Researcher: The target is a CRM domain-containing protein from Zetaproteobacteria: MALSSKERKELKARAHHLKPVIRIGQKGITENLVLETEQALDTHELIKVHIAGENGSECKASGLELARQSHAEVVDHIGKTTILYRKQQTQS

The starting minibinder is: QESEEERERRFRRYRREYRRLYNEYRRRGRRDGDRRAYWRATLERMLEKYPDDPEFVEVVERMLRRQ

Structure prediction before any mutation:
């Protein structure tokens, strides 16, 4: 589900103070990294990802791909950091 | 010795199993249930299923420490 402008602004504010809990390293996006990312989203909903890379364009691409594989929304991309969000589904 | 491709296939299976078990715990939970318990229960169940995979055990232990 896409984020509204209001939701995105609120998530960006919350994310400002986060420390990265996931790091994309030189081996890129491995299956164990996706597993750890999904577990982190299950725990926190909103996480900061640090991306090793030579330039912002490569880091943004990696962040987008991790979001896709983790079924998360990208809230923001700042330098070598990508903010991911996945709202916990409520039981109906 | 396991190739990188075999390692990735092994962890892809773990990722799928994690999601499947998590979703089962989530569907069976009540509205007042502890949502944090779903991911922990899933990881503990997987440790019981794969106790002899040291790389996986280390990954799970790291996730449990992270809370």
């Amino acid at each position: 589900m896409a984020l509204s402008s209001k939701e995105r602004k609120e998530l960006k504010a919350r994310a400002h103070h986060l420390k990265p809990v996931i790091r994309i390293g030189q081996k890129g996006i491995t299956e164990n990294l996706v597993l750890e990312t999904e577990q982190a989203l299950d725990t926190h909903e909103l996480i900061k990802v640090h991306i090793a890379g030579e330039n912002g364009s490569e880091c943004k691409a990696s962040g987008l791909e991790l979001a896709r594989q983790s079924h998360a929304e990208v809230v923001d991309h700042i330098g070598k950091t990508t903010i991911l969000y996945r709202k916990q589904q409520t039981q109906s | 010795q396991e190739s990188e491709e075999e390692r990735e296939r092994r962890f892809r299976r773990y990722r799928r199993e994690y999601r499947r078990l998590y979703n089962e715990y989530r569907r069976r939970g009540r509205r007042d249930g502890d949502r944090r318990a779903y991911w922990r229960a899933t990881l503990e169940r997987m440790l019981e299923k794969y106790p002899d995979d040291p790389e996986f055990v280390e990954v799970v232990e790291r996730m449990l420490r992270r809370q």

Modeller: Every structure and outcome here comes from a computer prediction, with nothing measured in an experiment.

Researcher: Binder F11, in helix 1, rests against target E31 and N32. Could you tell me whether F11→I is likely to hurt the interaction?

Modeller: Yes, it is predicted to hurt badly, so the starting sequence remains the working design. Isoleucine reaches the same residues, but contacts elsewhere shift, and binder R19 loses its salt bridge to target E38. The flat ring may seat the helix better.

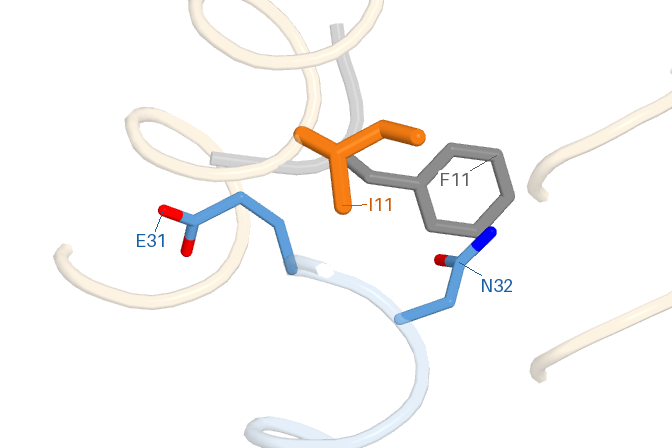
F11→I beside target E31 and N32, with the old side chain gray, the new one orange and target residues blue. Here and below, any dashes link polar atoms that lie close in one sampled model; a bond that most other predictions lack is treated as absent in the text.

Researcher: Binder R35, in helix 2, has no stable contact. R35→I: keep or toss?

Modeller: Toss; predicted binding worsens. Isoleucine only grazes target D42, T43 and Q88, and a hydrophobic side chain probably suits that polar patch poorly.

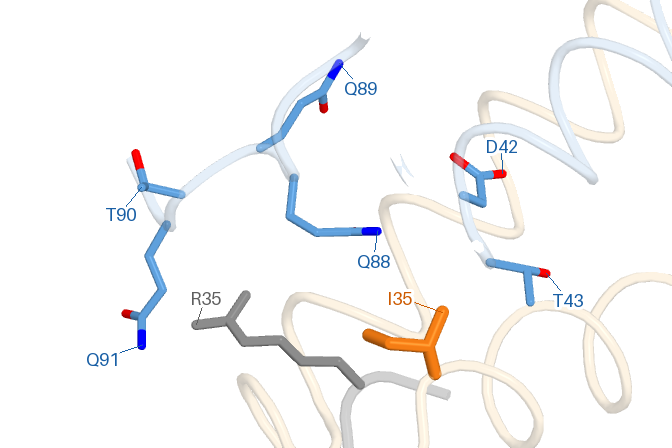
R35→I near target D42, T43 and Q88.

Researcher: In binder helix 1, Y22 lies against target D42 and hydrogen-bonds to Q88. How does Y22→H look for binding?

Modeller: Poor; modelled binding deteriorates. Histidine still meets target D42 but loses the Q88 bond, perhaps for lack of reach. Binder R19's salt bridge to D42 also goes.

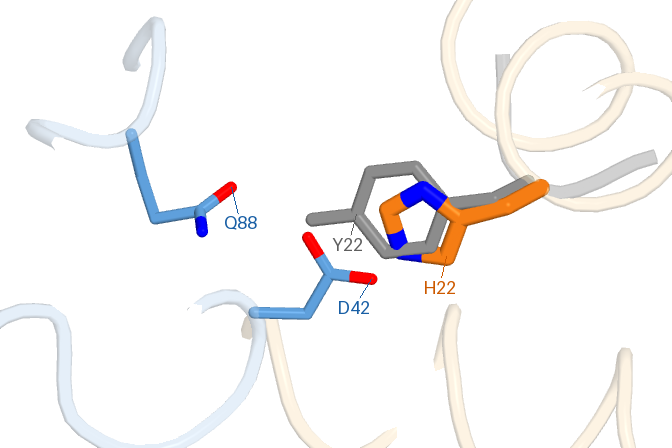
Y22→H with target D42 and Q88.

Researcher: Binder loop residue G29 brushes target Q91. Indicate whether G29→Q raises, lowers or preserves binding.

Modeller: It roughly preserves predicted binding and is not adopted. Glutamine finds no lasting partner, which may explain the indifference.

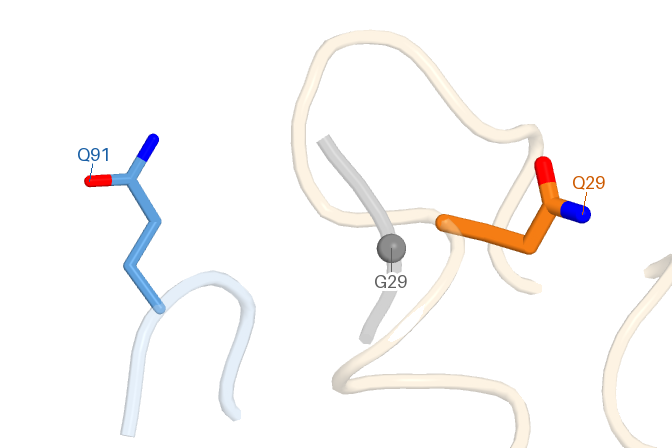
G29→Q near target Q91.

Researcher: Next along that loop, R30 has no regular target partner. Is R30→E likely to hurt?

Modeller: No, the interaction is expected to stay about the same, and R30 remains. Glutamate settles against target Q91, apparently adding little.

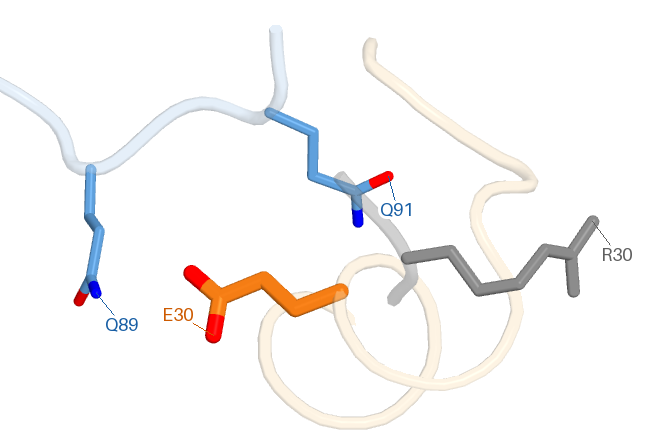
R30→E with target Q89 and Q91.

Researcher: Binder W39, in helix 2, leans on target Q39 and T43. Keep or toss W39→R?

Modeller: Toss; computed binding worsens sharply. Arginine hardly reaches either residue. A long, charged chain seems to give up the ring's packing without offering a replacement.

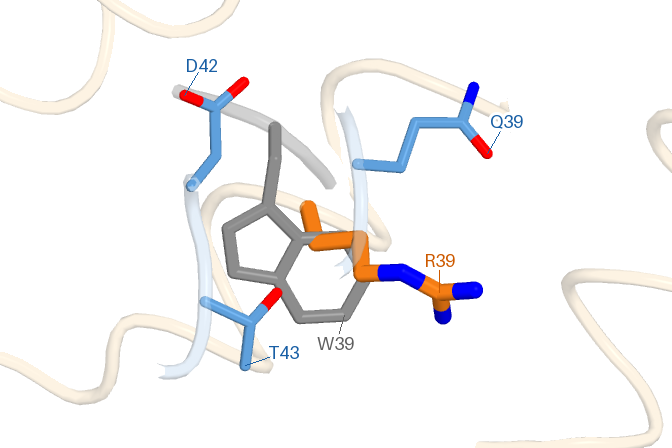
W39→R beside target Q39, D42 and T43.

Researcher: In binder helix 3, R62 forms a salt bridge with target E36. How does R62→H look?

Modeller: Poor; predicted binding weakens. Histidine just skims E36, and is probably too short and too rarely charged to sustain the pairing.

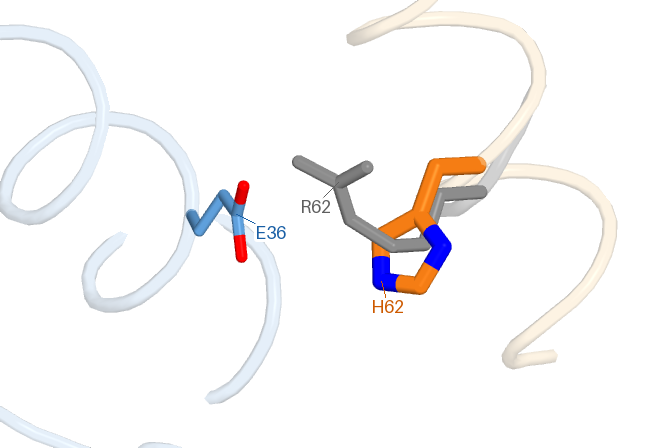
R62→H with target E36.

Researcher: Binder E8, in helix 1, sits against target T30 and E31 and hydrogen-bonds to the E31 backbone. Does E8→R raise, lower or preserve binding?

Modeller: It lowers predicted binding greatly. Only a faint touch on E31 survives. Glutamate can accept a hydrogen bond from a backbone NH, whereas arginine's side chain cannot, which may be the difference.

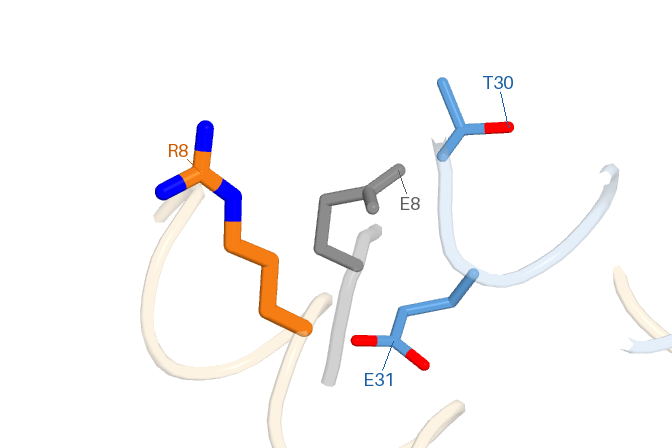
E8→R beside target T30 and E31.

Researcher: Binder R66, in helix 3, also makes a salt bridge with target E36. Could you say whether R66→F is likely to hurt?

Modeller: Yes, a large loss is predicted. Phenylalanine holds no consistent contact, suggesting that E36 needs a positive partner here even with binder R62 present.

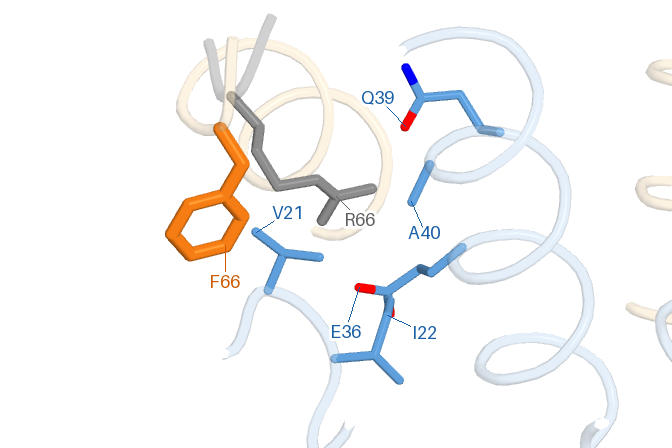
R66→F near target V21, E36 and Q39.

Researcher: Back to binder E8, with its hold on target T30 and the E31 backbone. E8→A: keep or toss?

Modeller: Toss; modelled binding is far worse. Alanine scarcely meets E31, and fresh contacts from binder R15 do not compensate. Since a small neutral residue fails too, losing glutamate's bond and packing is a likelier cause than arginine's bulk or charge.

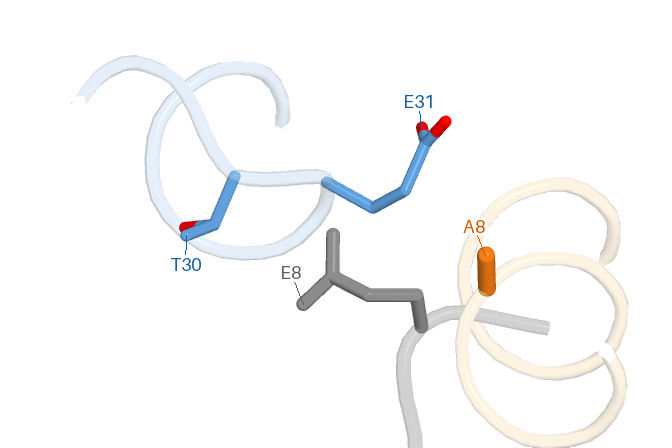
E8→A beside target T30 and E31.

Researcher: Binder M63, in helix 3, nestles among target L35, E36 and Q39. How does M63→Y look?

Modeller: Very poor; computed binding drops steeply. Tyrosine hydrogen-bonds to target T43 and the backbone of Q39 and A40, but leaves L35 and E36, while binder W39 comes off Q39. The new bonds apparently cannot replace methionine's flexible fit.

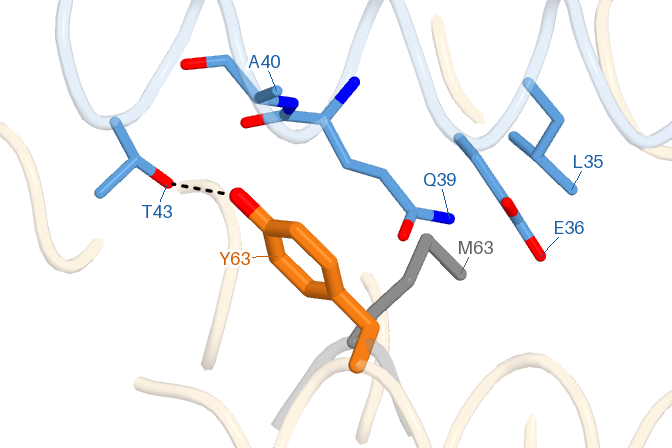
M63→Y among target L35, E36, Q39, A40 and T43.

Researcher: Binder Y18, in helix 1, contacts target L35, Q39 and D42, hydrogen-bonding to the last. Indicate whether Y18→F raises, lowers or preserves binding.

Modeller: It lowers it in the prediction. Phenylalanine retains only L35, and binder R19 loses its salt bridge to target D42. The hydroxyl probably anchors the ring against these polar residues.

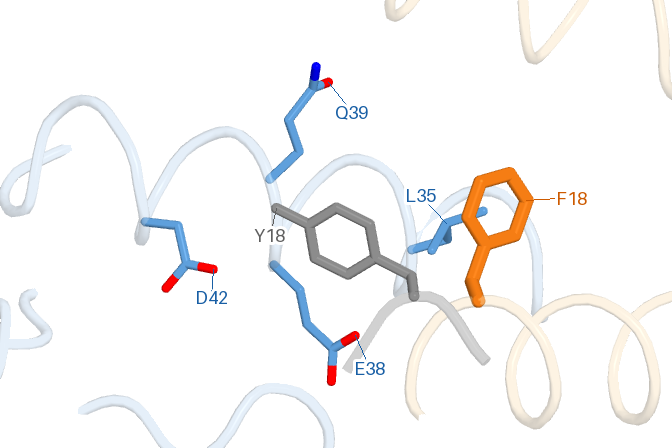
Y18→F with target L35, Q39 and D42.

Researcher: Binder V57, in helix 3, makes no sustained contact with the target. Is V57→A likely to hurt?

Modeller: No, it is actually predicted to help, and the swap joins the working design. Alanine doesn't engage the target either, though binder R66 now meets target V21 and binder W39 loses its packing against target T43. The helices may settle differently, but the contacts give no clear explanation.

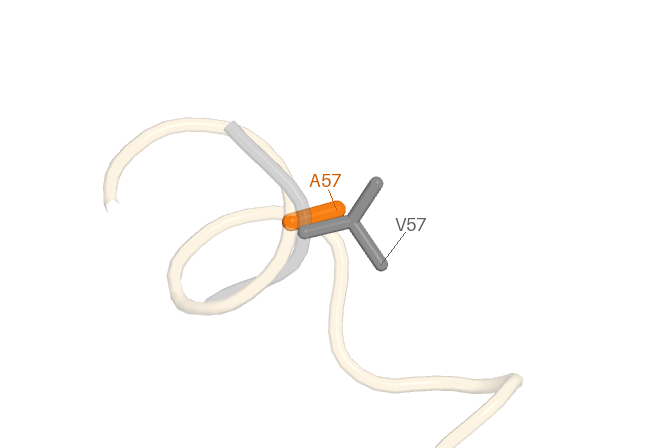
V57→A, with no target residue close enough to draw.

Researcher: Binder W39 now rests on target Q39 and hydrogen-bonds to T43. W39→S: keep or toss?

Modeller: Keep; predicted binding improves, so the working design carries both S39 and A57. Serine hydrogen-bonds to target Q39, although binder Y18 and R19 shed some contact. A compact polar residue may secure a bond that arginine could not. Arginine was assessed without V57→A, however, so the comparison is imperfect.

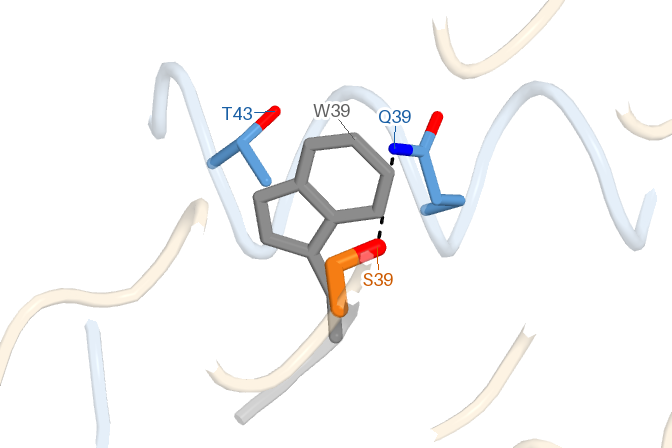
W39→S beside target Q39 and T43.

Researcher: Binder R26, in helix 1, touches target Q88 and hydrogen-bonds to the Q89 backbone. Does R26→G raise, lower or preserve binding?

Modeller: It more or less preserves computed binding, and R26 stays. Glycine gives up those contacts and merely brushes target Q91, so that hold on the target's tail seems dispensable.

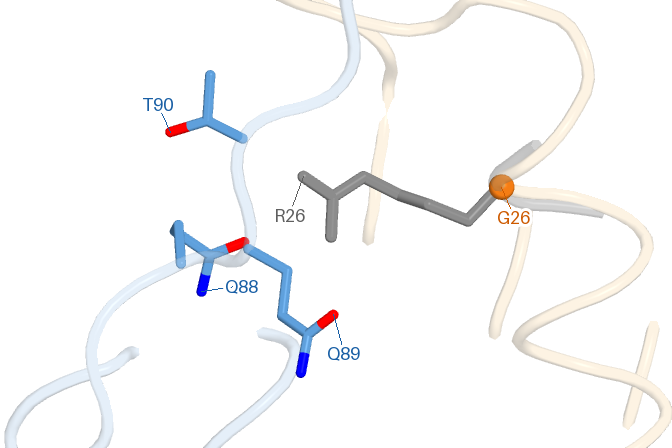
R26→G near target Q88, Q89 and T90.

Researcher: Binder R12, in helix 1, lies against target E31 in a salt bridge. Would R12→H be likely to hurt?

Modeller: No, the modelled interaction is about the same, and the working design retains R12. Histidine stays against E31 and hydrogen-bonds to it, which may be an adequate substitute.

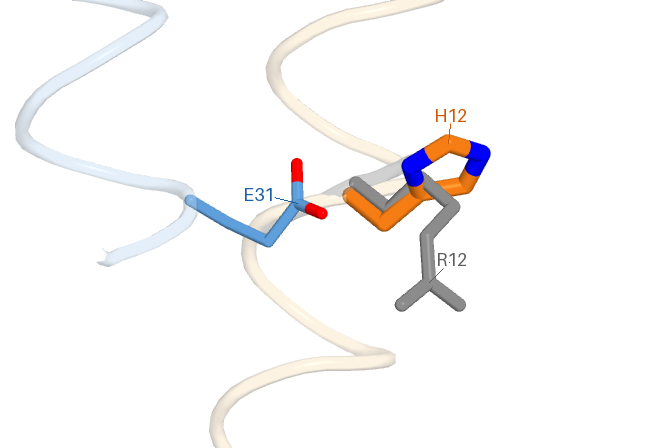
R12→H with target E31.

Researcher: Binder M63 still sits among target L35, E36 and Q39. What about M63→R: is it likely to hurt?

Modeller: Yes, predicted binding suffers heavily. Arginine touches E36 and hydrogen-bonds to Q39 but, like tyrosine, loses target L35. That shared loss points to hydrophobic packing as methionine's likely contribution.

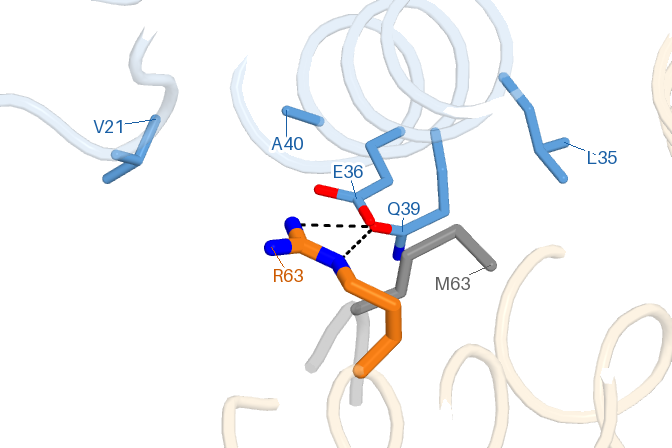
M63→R among target L35, E36 and Q39.

Researcher: In the working design, binder R35 now hydrogen-bonds to the target's D42 backbone and contacts E45 and Q88. R35→E: keep or toss?

Modeller: Either; expected binding is essentially unaffected, so R35 remains. Glutamate holds on to Q88 alone. Given isoleucine's setback, polarity may matter more than charge here, though that swap was made in the starting design.

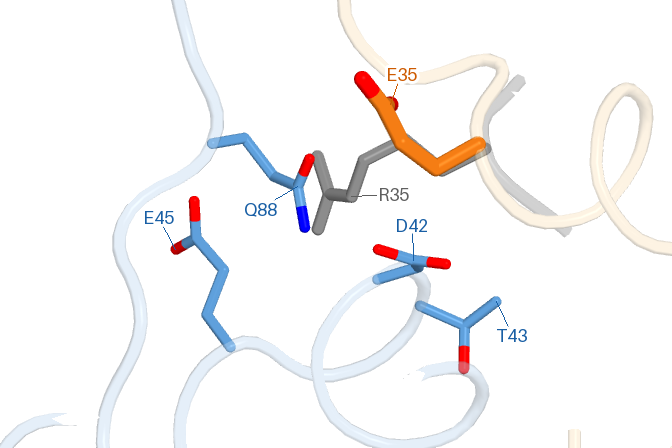
R35→E near target D42, E45 and Q88.

Researcher: Binder R15, in helix 1, forms salt bridges with target E31 and E38 and lies across V34, L35 and E38. How does R15→A look?

Modeller: Poor; predicted binding deteriorates, and the swap is dropped. Alanine touches only L35, while binder R19 switches its salt bridge from target D42 to E38. Arginine probably fits because its stem covers hydrophobic residues while its tip reaches the acids.

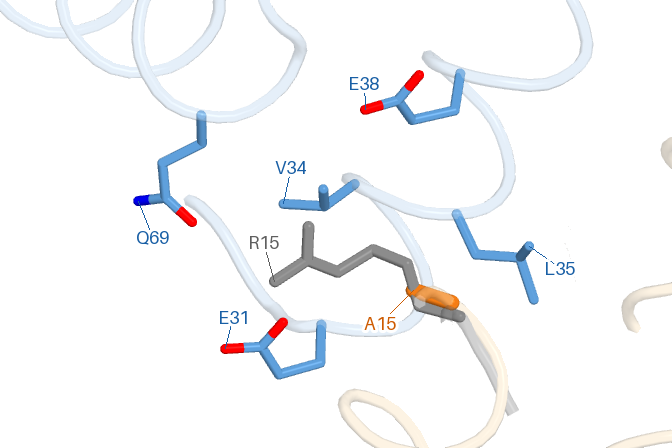
R15→A with target E31, V34, L35 and E38.

Researcher: Which design comes out best overall?

Modeller: The one carrying V57→A and W39→S, predicted to bind far better than the start: QESEEERERRFRRYRREYRRLYNEYRRRGRRDGDRRAYSRATLERMLEKYPDDPEFAEVVERMLRRQ

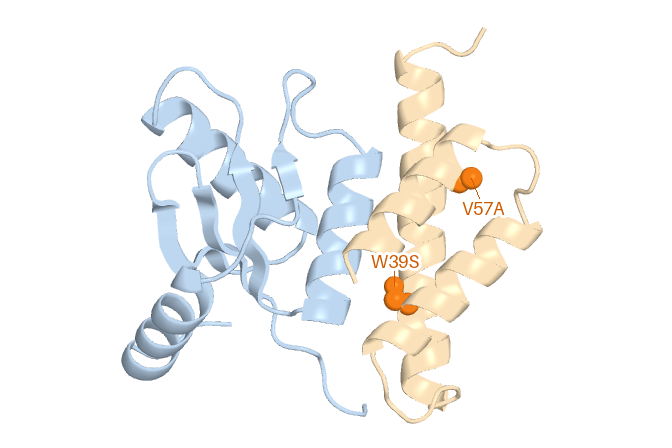
The whole final complex, with the target pale blue, the binder pale orange and the side chains changed by W39→S and V57→A as orange spheres.

Researcher: So what does this target want from a binder?

Modeller: The predictions favor a binder that matches the acidic helical face from target E31 to T43 while covering L35. On binder helix 1, that means glutamate at 8 for the backbone bond, phenylalanine at 11, arginine at 15 between the acids, and tyrosines at 18 and 22 beside target D42. On helix 3, they favor methionine at 63 against target L35, arginines at 62 and 66 for target E36, and alanine over valine at 57, outside the interface. With A57 present, helix 2 does better with a small hydrogen-bonding serine at 39.

Binder positions 12, 26, 29 and 30 tolerate the swaps tried, and 35 takes either charge. The predictions argue against isoleucine at 11 or 35, arginine at 39, removing the partners of target E36 or the E31 backbone, and trading methionine's packing at 63 for extra hydrogen bonds.